# Mutating a minibinder against a putative transcriptional regulator

The target is a putative transcriptional regulator from Lachnospiraceae.

Target sequence: MAAIQYAFAPEMTGDEIKTVRKMVNMTQQEFADFCNVSRKTVEHWESGKVNVTGPIVVLLRLVTEDTGIPKQYEVPPQTTPLRILYMYKKDLCTVIDVDDREETVKIKNYTDNNQFRAFGVITEPTYKDYQDFLEERCFPRTRDKMKIQLEALDLPFYDPMLIVEKTQGRMAEDFFWLDIKRKDRQDTNL

Starting binder sequence: MSVRELARKILEQIVKKYGIDDEELEEAFENAKSEEQLKMVVSYGFRIARRVEREARRAKEAQ

Predicted starting complex, target first:
Amino acid sequence: MAAIQYAFAPEMTGDEIKTVRKMVNMTQQEFADFCNVSRKTVEHWESGKVNVTGPIVVLLRLVTEDTGIPKQYEVPPQTTPLRILYMYKKDLCTVIDVDDREETVKIKNYTDNNQFRAFGVITEPTYKDYQDFLEERCFPRTRDKMKIQLEALDLPFYDPMLIVEKTQGRMAEDFFWLDIKRKDRQDTNL
Amino acid sequence: MSVRELARKILEQIVKKYGIDDEELEEAFENAKSEEQLKMVVSYGFRIARRVEREARRAKEAQ
């Protein structure tokens, strides 16, 4: 037996892995998605033909100690007509769910660093906070440059949503951007 | 009838029905250069109309 350097066994059996999956209440496909592997890999693990080693064992032992981890990082299905993913490079920082007709907004943050959250320390933003946030991701309403910038985007007026749909809210001074998801389309024919 | 003429008629109906006096809407229509831009302006007009209806409904509920 190798020398013990950490208080965990360095391997998991197929039965132990299945137990973790049951503890977090997942199907094999959901568990594969969480672990970032194929469903066939999960089936092979749980078959018990060989014990599993490597980084996945560390992940699963930490999940055993805090079974809330998968829920903490879960992105729930979109239930509002508009969802905006506030991104930093490839990292999702805040999910913003919007209903413009009811003027409601709800968010979920995926970082504890307030500088990376779309609304900072505010966890229950108002619809006005959301409107201000959109405008903060746009070029400013300055008279000197507005016409030139609107013409460059092929827009007939200043509208933060129309602007960010074309720019993704990208600005030269940072790496934040908006991934905009519309669930329903309104009729646009004249 | 042209797309611009159609858009103008739709916007005139919206303005009249909801009593809209919005300089930005008028300027947007005058600045629109394409069919796509005219659709955006019409959609803006409908958005103003929905806001007017919501404000009227909320004023009733607050009485």

Every structure and outcome here is a computed prediction, and none is a laboratory measurement.

## R47→L and R54→H

In the starting binder, R47 forms a salt bridge with the target's D159, while R54 lies against the target's E103 and pairs with its charge. Are R47→L and R54→H, both in helix 3, harmful or helpful?

Very harmful, according to the prediction, so the starting design remains the current lead. The mutant cannot be placed reliably on the target. Leucine is uncharged and histidine mostly so, which makes lost attraction to the acidic residues a likely cause, though neither mutation can be blamed alone.

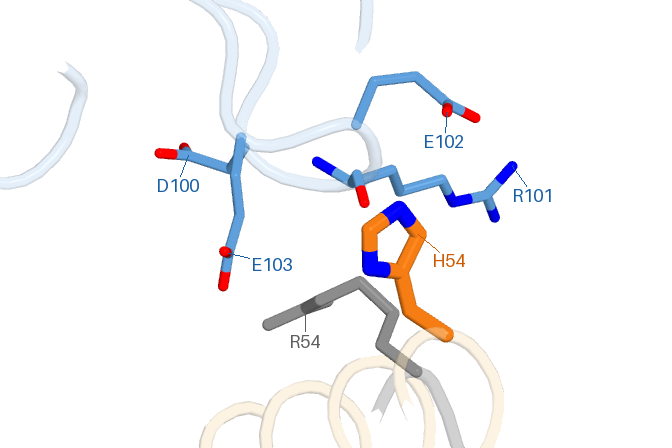
R54→H near target residues R101, E102 and E103, with the old side chain in gray, the new one in orange and the target's residues in blue. The close-ups each come from a single predicted structure, whose polar contacts are dashed; the text follows the consensus of the predictions, so the two can differ.

## M40→F

The binder's M40, in helix 3, nestles against the target's L155, P156 and L162. What is the expected outcome of M40→F?

Probably much weaker binding, and the mutation is dropped. No dependable bound arrangement emerges. Both side chains are hydrophobic, but flexible methionine can presumably follow the contours of this patch where a rigid ring cannot.

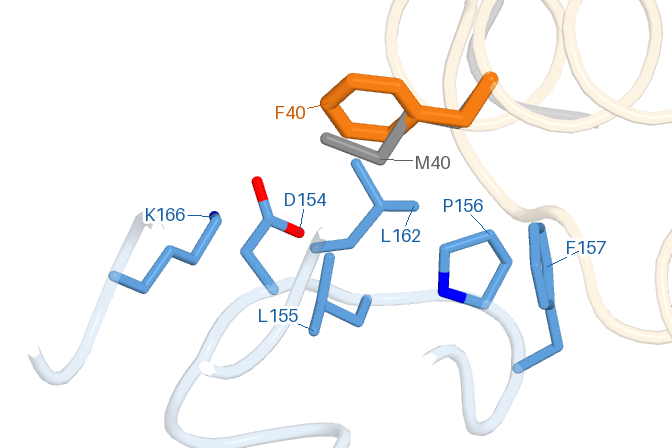
M40→F among target residues L155, P156, F157 and L162.

## Q37→H

Early in helix 3, the binder's Q37 hydrogen-bonds to the backbone and side chain of the target's D154 and rests on its P156. Does binding survive Q37→H intact?

Yes, and it is predicted to improve, making this mutant the current lead. H37 preserves those interactions and also packs against D154. Its flat ring seems to offer a closer fit while retaining glutamine's ability to form hydrogen bonds.

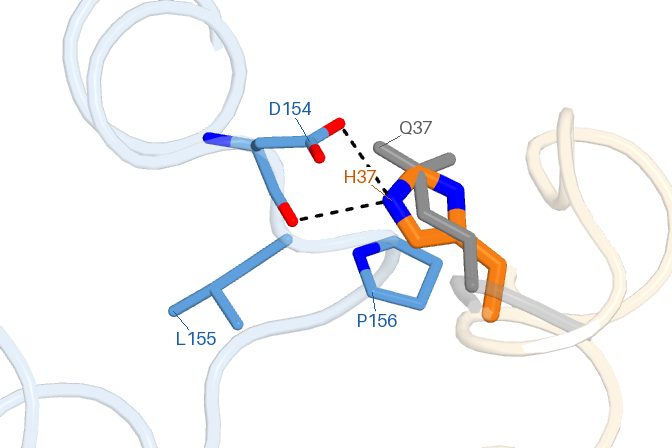
Q37→H beside target residues D154, L155 and P156.

## M40→A and F46→G

In the current lead, M40 touches the target's L155, P156, F157 and L162, while F46, also in helix 3, has no lasting target contact. Do M40→A and F46→G disrupt the association?

Yes, modelled binding weakens, and neither is kept. A40 only grazes F157 and L162. Contacts appear elsewhere, from the binder's V3 and L6 to the target's L190 and from the binder's K39 to the target's T188, but they do not compensate. Alanine probably leaves the hydrophobic patch poorly covered, and glycine may also loosen the helix.

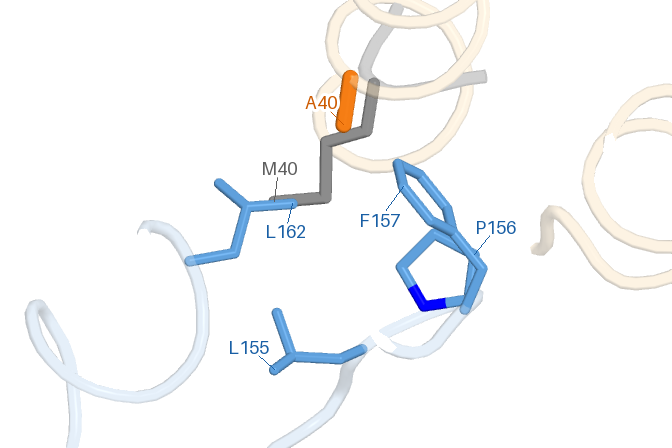
M40→A with target residues L155, P156, F157 and L162.

## H37→S

The binder's H37 hydrogen-bonds to the target's D154 and lies against both that residue and P156. How would you characterise the effect of H37→S?

Strongly unfavourable in the prediction, so H37 stays. The mutant's position on the target is uncertain. Serine can form hydrogen bonds, but it is probably too short to reach the same partners or supply the same packing.

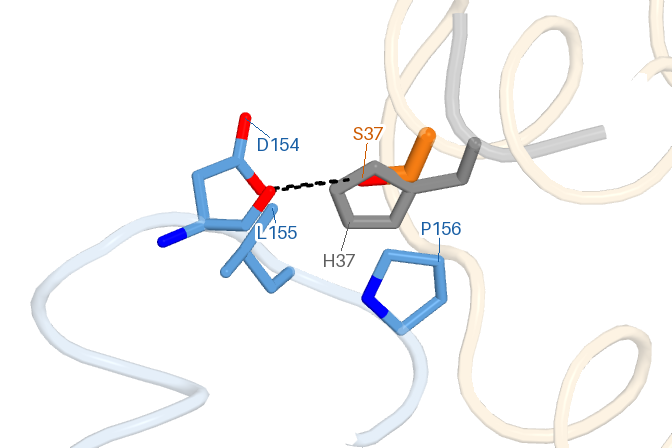
H37→S near target residues D154, L155 and P156.

## A32→M and R47→H

A32, in a binder loop, brushes the target's P156, and the binder's R47 pairs with the target's D159. Do A32→M and R47→H help or harm?

They do great harm to predicted binding, and both are discarded. There is no trustworthy complex to inspect. Histidine is shorter than arginine and usually neutral, so a broken salt bridge is plausible, although the larger loop residue could also interfere.

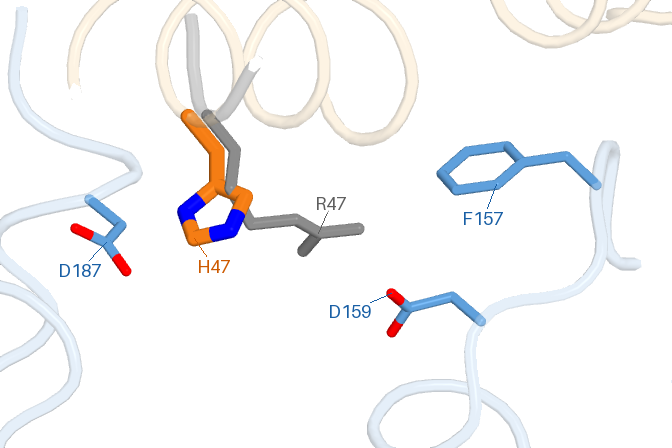
R47→H with target residues F157, D159 and D187.

## S43→T

The binder's S43 sits in helix 3 without consistently touching the target. What should we expect from S43→T?

Binding is predicted to stay about the same, and the current lead keeps serine. T43 makes glancing contact with the target's T188. The added methyl group apparently fits but buries too little surface to matter.

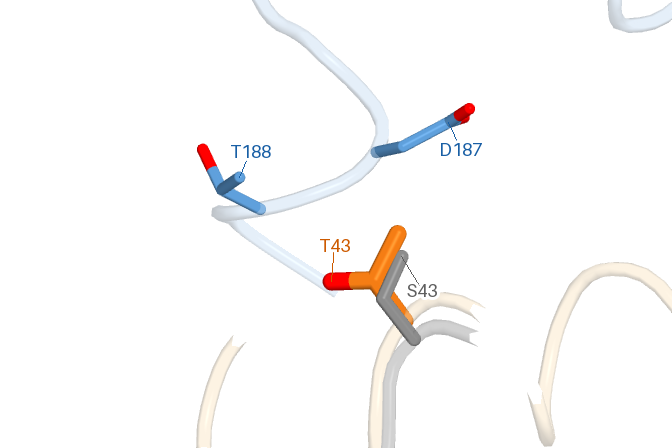
S43→T beside target residues D187 and T188.

## H37→W and S43→N

The binder's H37 engages the target's D154 and P156, whereas S43 has no regular partner there. Does binding come through H37→W and S43→N intact?

No, it is predicted to weaken sharply, and the current lead stands. The mutant finds no convincing placement. Tryptophan may be too bulky to reproduce histidine's hydrogen-bond geometry, but a contribution from asparagine cannot be excluded.

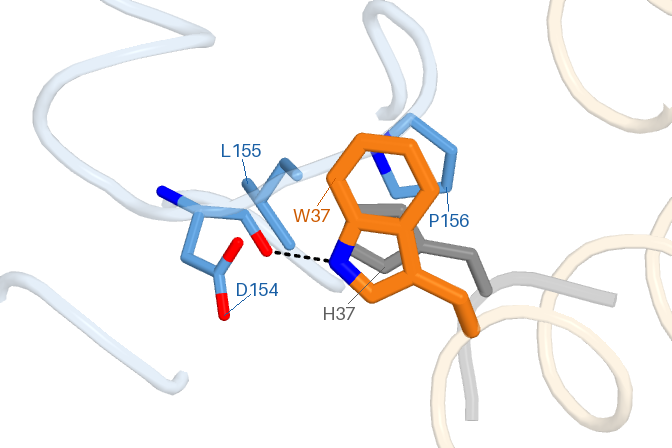
H37→W near target residues D154, L155 and P156.

## R8→K and Y44→L

R8, in the binder's helix 1, makes no persistent target contact, while Y44 in helix 3 leans on the target's F157. Do R8→K and Y44→L disrupt the association?

No, the prediction shows better association, and both join the current lead. L44 still packs against F157, and K8 remains unengaged. An aromatic partner for F157 thus seems unnecessary here, and leucine may fit more comfortably. The unchanged contacts do not explain the gain, however, or reveal which mutation supplies it.

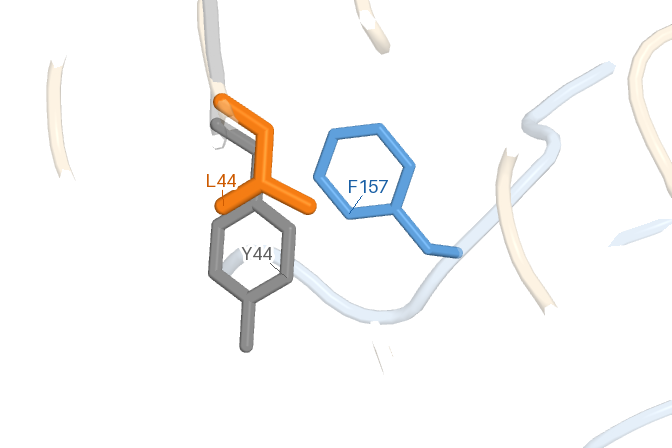
Y44→L beside the target's F157.

## A28→S and H37→E

The binder's A28, in helix 2, touches the target's F157, and H37 sits against the target's D154 and P156. How would you describe the effect of A28→S with H37→E?

Highly unfavourable: computed binding suffers badly, and neither is retained. The bound geometry is unresolved. Glutamate would bring a negative charge toward D154 and cannot normally donate a side-chain hydrogen bond, while serine would put a polar group against F157. Either could be costly.

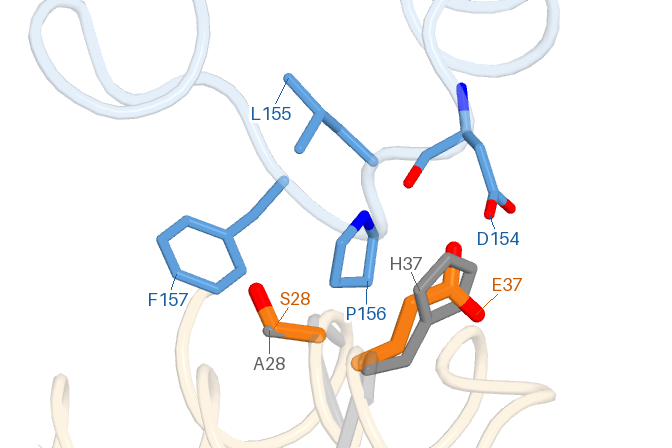
H37→E and A28→S laid onto the earlier design's pose, with target residues D154, L155, P156 and F157.

## A32→F and K39→L

The binder's loop residue A32 lightly touches the target's P156, and K39 in helix 3 lies along the target's L190. Are A32→F and K39→L harmful or helpful?

Very harmful, the prediction suggests, so both are left behind. Neither F32 nor L39 holds a contact with the target. Added hydrophobic surface presumably helps only where it meets a matching surface, and which mutation costs more is unclear.

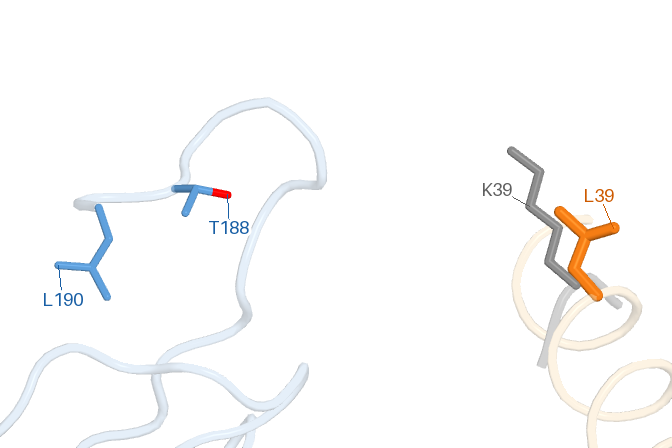
K39→L with target residues T188 and L190.

## R47→Q

The binder's R47 makes its salt bridge to the target's D159. What is the expected outcome of R47→Q?

Probably diminished binding, so arginine stays. Q47 has no stable contact with the target. Glutamine is fairly long and polar but uncharged, and this isolated mutation suggests that arginine's charge and reach are what suit D159.

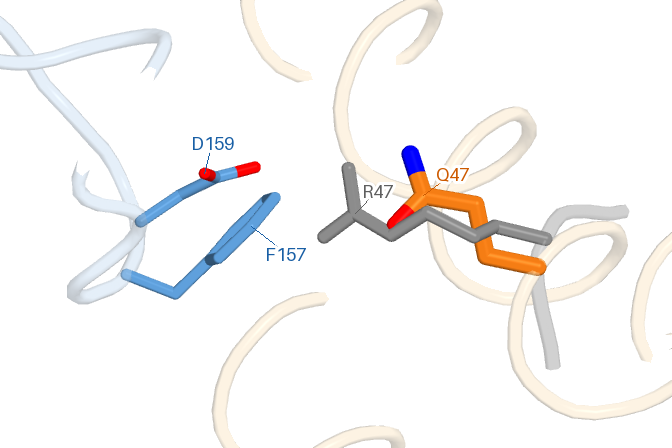
R47→Q near target residues F157 and D159.

## M40→L and R47→H

The binder's M40 covers the target's L155, P156, F157 and L162, and R47 pairs with the target's D159. Does binding survive M40→L and R47→H intact?

No, it falls steeply in the prediction, and the current lead is unchanged. L40 retains P156, F157 and L162 but loses L155, while H47 no longer engages the target. The missing salt bridge probably matters, as with glutamine, and leucine's shorter, branched shape may add to the loss.

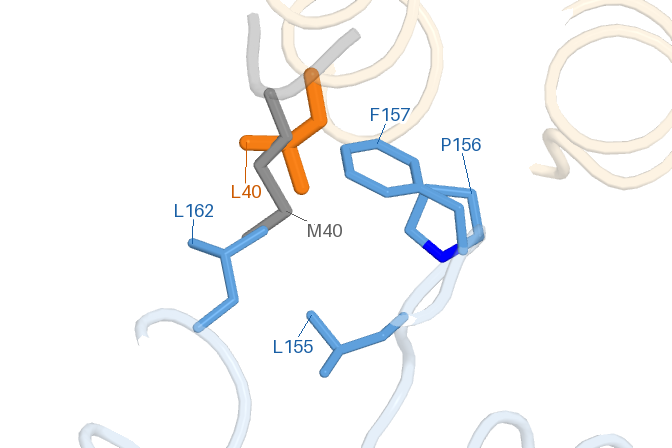
M40→L among target residues L155, P156, F157 and L162.

## F46→K

In the current lead, F46 of helix 3 rests against the target's N189. Does F46→K disrupt the association?

No, modelled association improves, and K46 is carried forward. The lysine has no consistent target partner, so direct contacts do not explain the result. It may suit a partly exposed position better than phenylalanine, or be attracted from a distance by the target's acidic residues.

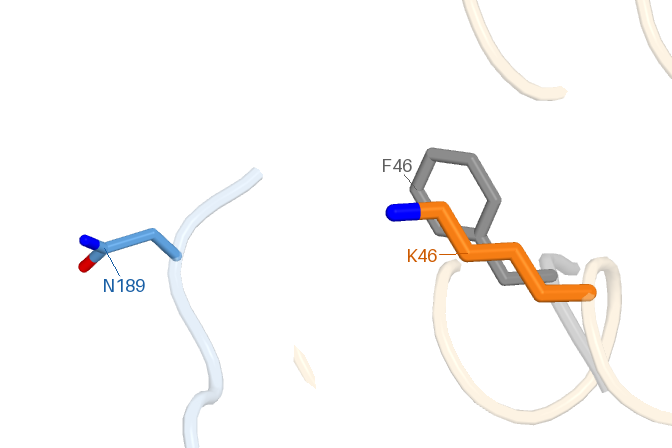
F46→K near the target's N189.

## R51→H and R54→L

Farther along helix 3, the binder's R51 has no settled target contact, while R54 packs against the target's E103 and forms a salt bridge with it. How would you characterise R51→H together with R54→L?

Favourable: predicted binding improves, and this mutant becomes the current lead. H51 touches and hydrogen-bonds to E103, and L54 lies against the target's E102 and E103. The binder's R50 and R57 gain salt bridges to E102, and R50 also hydrogen-bonds to the backbone of the target's R101. This wider network appears to outweigh the lost salt bridge, with the credit belonging to the pair of mutations.

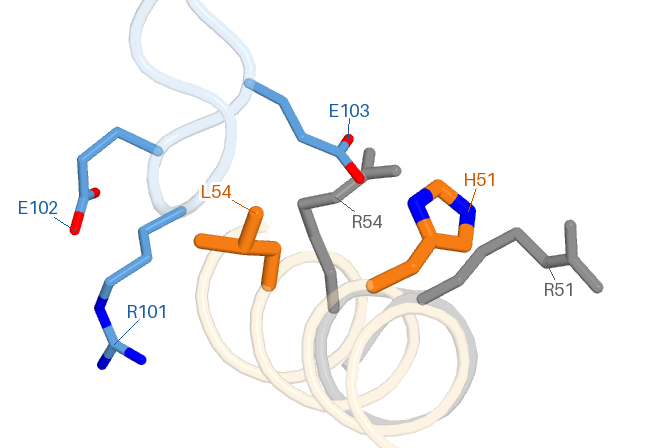
R51→H and R54→L with target residues R101, E102 and E103.

## A7→G

A7, in the binder's helix 1, just skims the target's L190. Is A7→G harmful or helpful?

Neither, apparently: computed binding is about the same, and alanine is kept. G7 skims L190 too, suggesting that the methyl group contributes little to the interface.

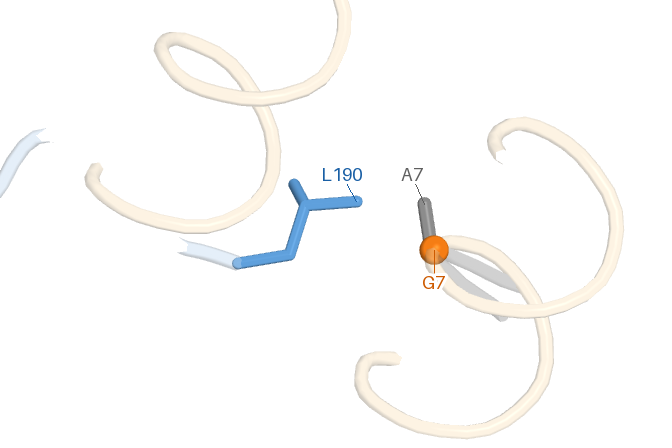
A7→G beside the target's L190.

## The final design

The best design overall carries R8→K, Q37→H, Y44→L, F46→K, R51→H and R54→L. It is predicted to bind far better than the starting binder, and its interface is modelled with confidence.

Final binder sequence: MSVRELAKKILEQIVKKYGIDDEELEEAFENAKSEEHLKMVVSLGKRIARHVELEARRAKEAQ

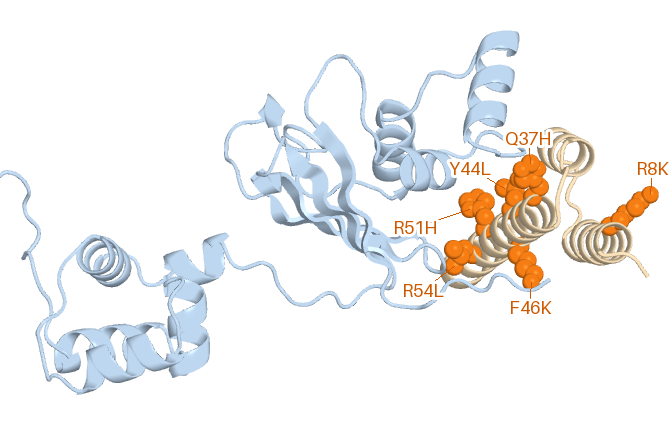
The whole final complex, with the target in pale blue, the binder in pale orange and the side chains that differ from the start as orange spheres.

## What this target wants from a binder

The predictions favor an interface carried mainly by helix 3, with closely fitted hydrophobic side chains on the target's L155, P156, F157 and L162. Flexible methionine at binder position 40 spans this patch, while the binder's A28, V41 and L44 gather around F157. Phenylalanine at 40 is strongly disfavored, and alanine and leucine fare poorly there in the combinations tried.

Beside that patch, the predictions favor histidine at binder position 37, to hydrogen-bond and pack with the target's D154, and arginine at 47, to reach its D159. They argue against serine at 37 and glutamine at 47. Paired mutations also cast doubt on bulky or acidic residues at 37 and on other uncharged residues at 47.

At the target's R101, E102 and E103, the favored arrangement combines positive charge from the binder's R50 and R57, hydrogen bonding from H51 and packing from L54. The target's L190 is met by the binder's nonpolar V3, L6, I10 and V42, along with K39.

At the margins, small changes at binder positions 7 and 43 make little predicted difference, and lysine is preferred to phenylalanine at 46. The predictions discourage adding hydrophobic residues without a matching fit, as with phenylalanine at 32 combined with leucine at 39.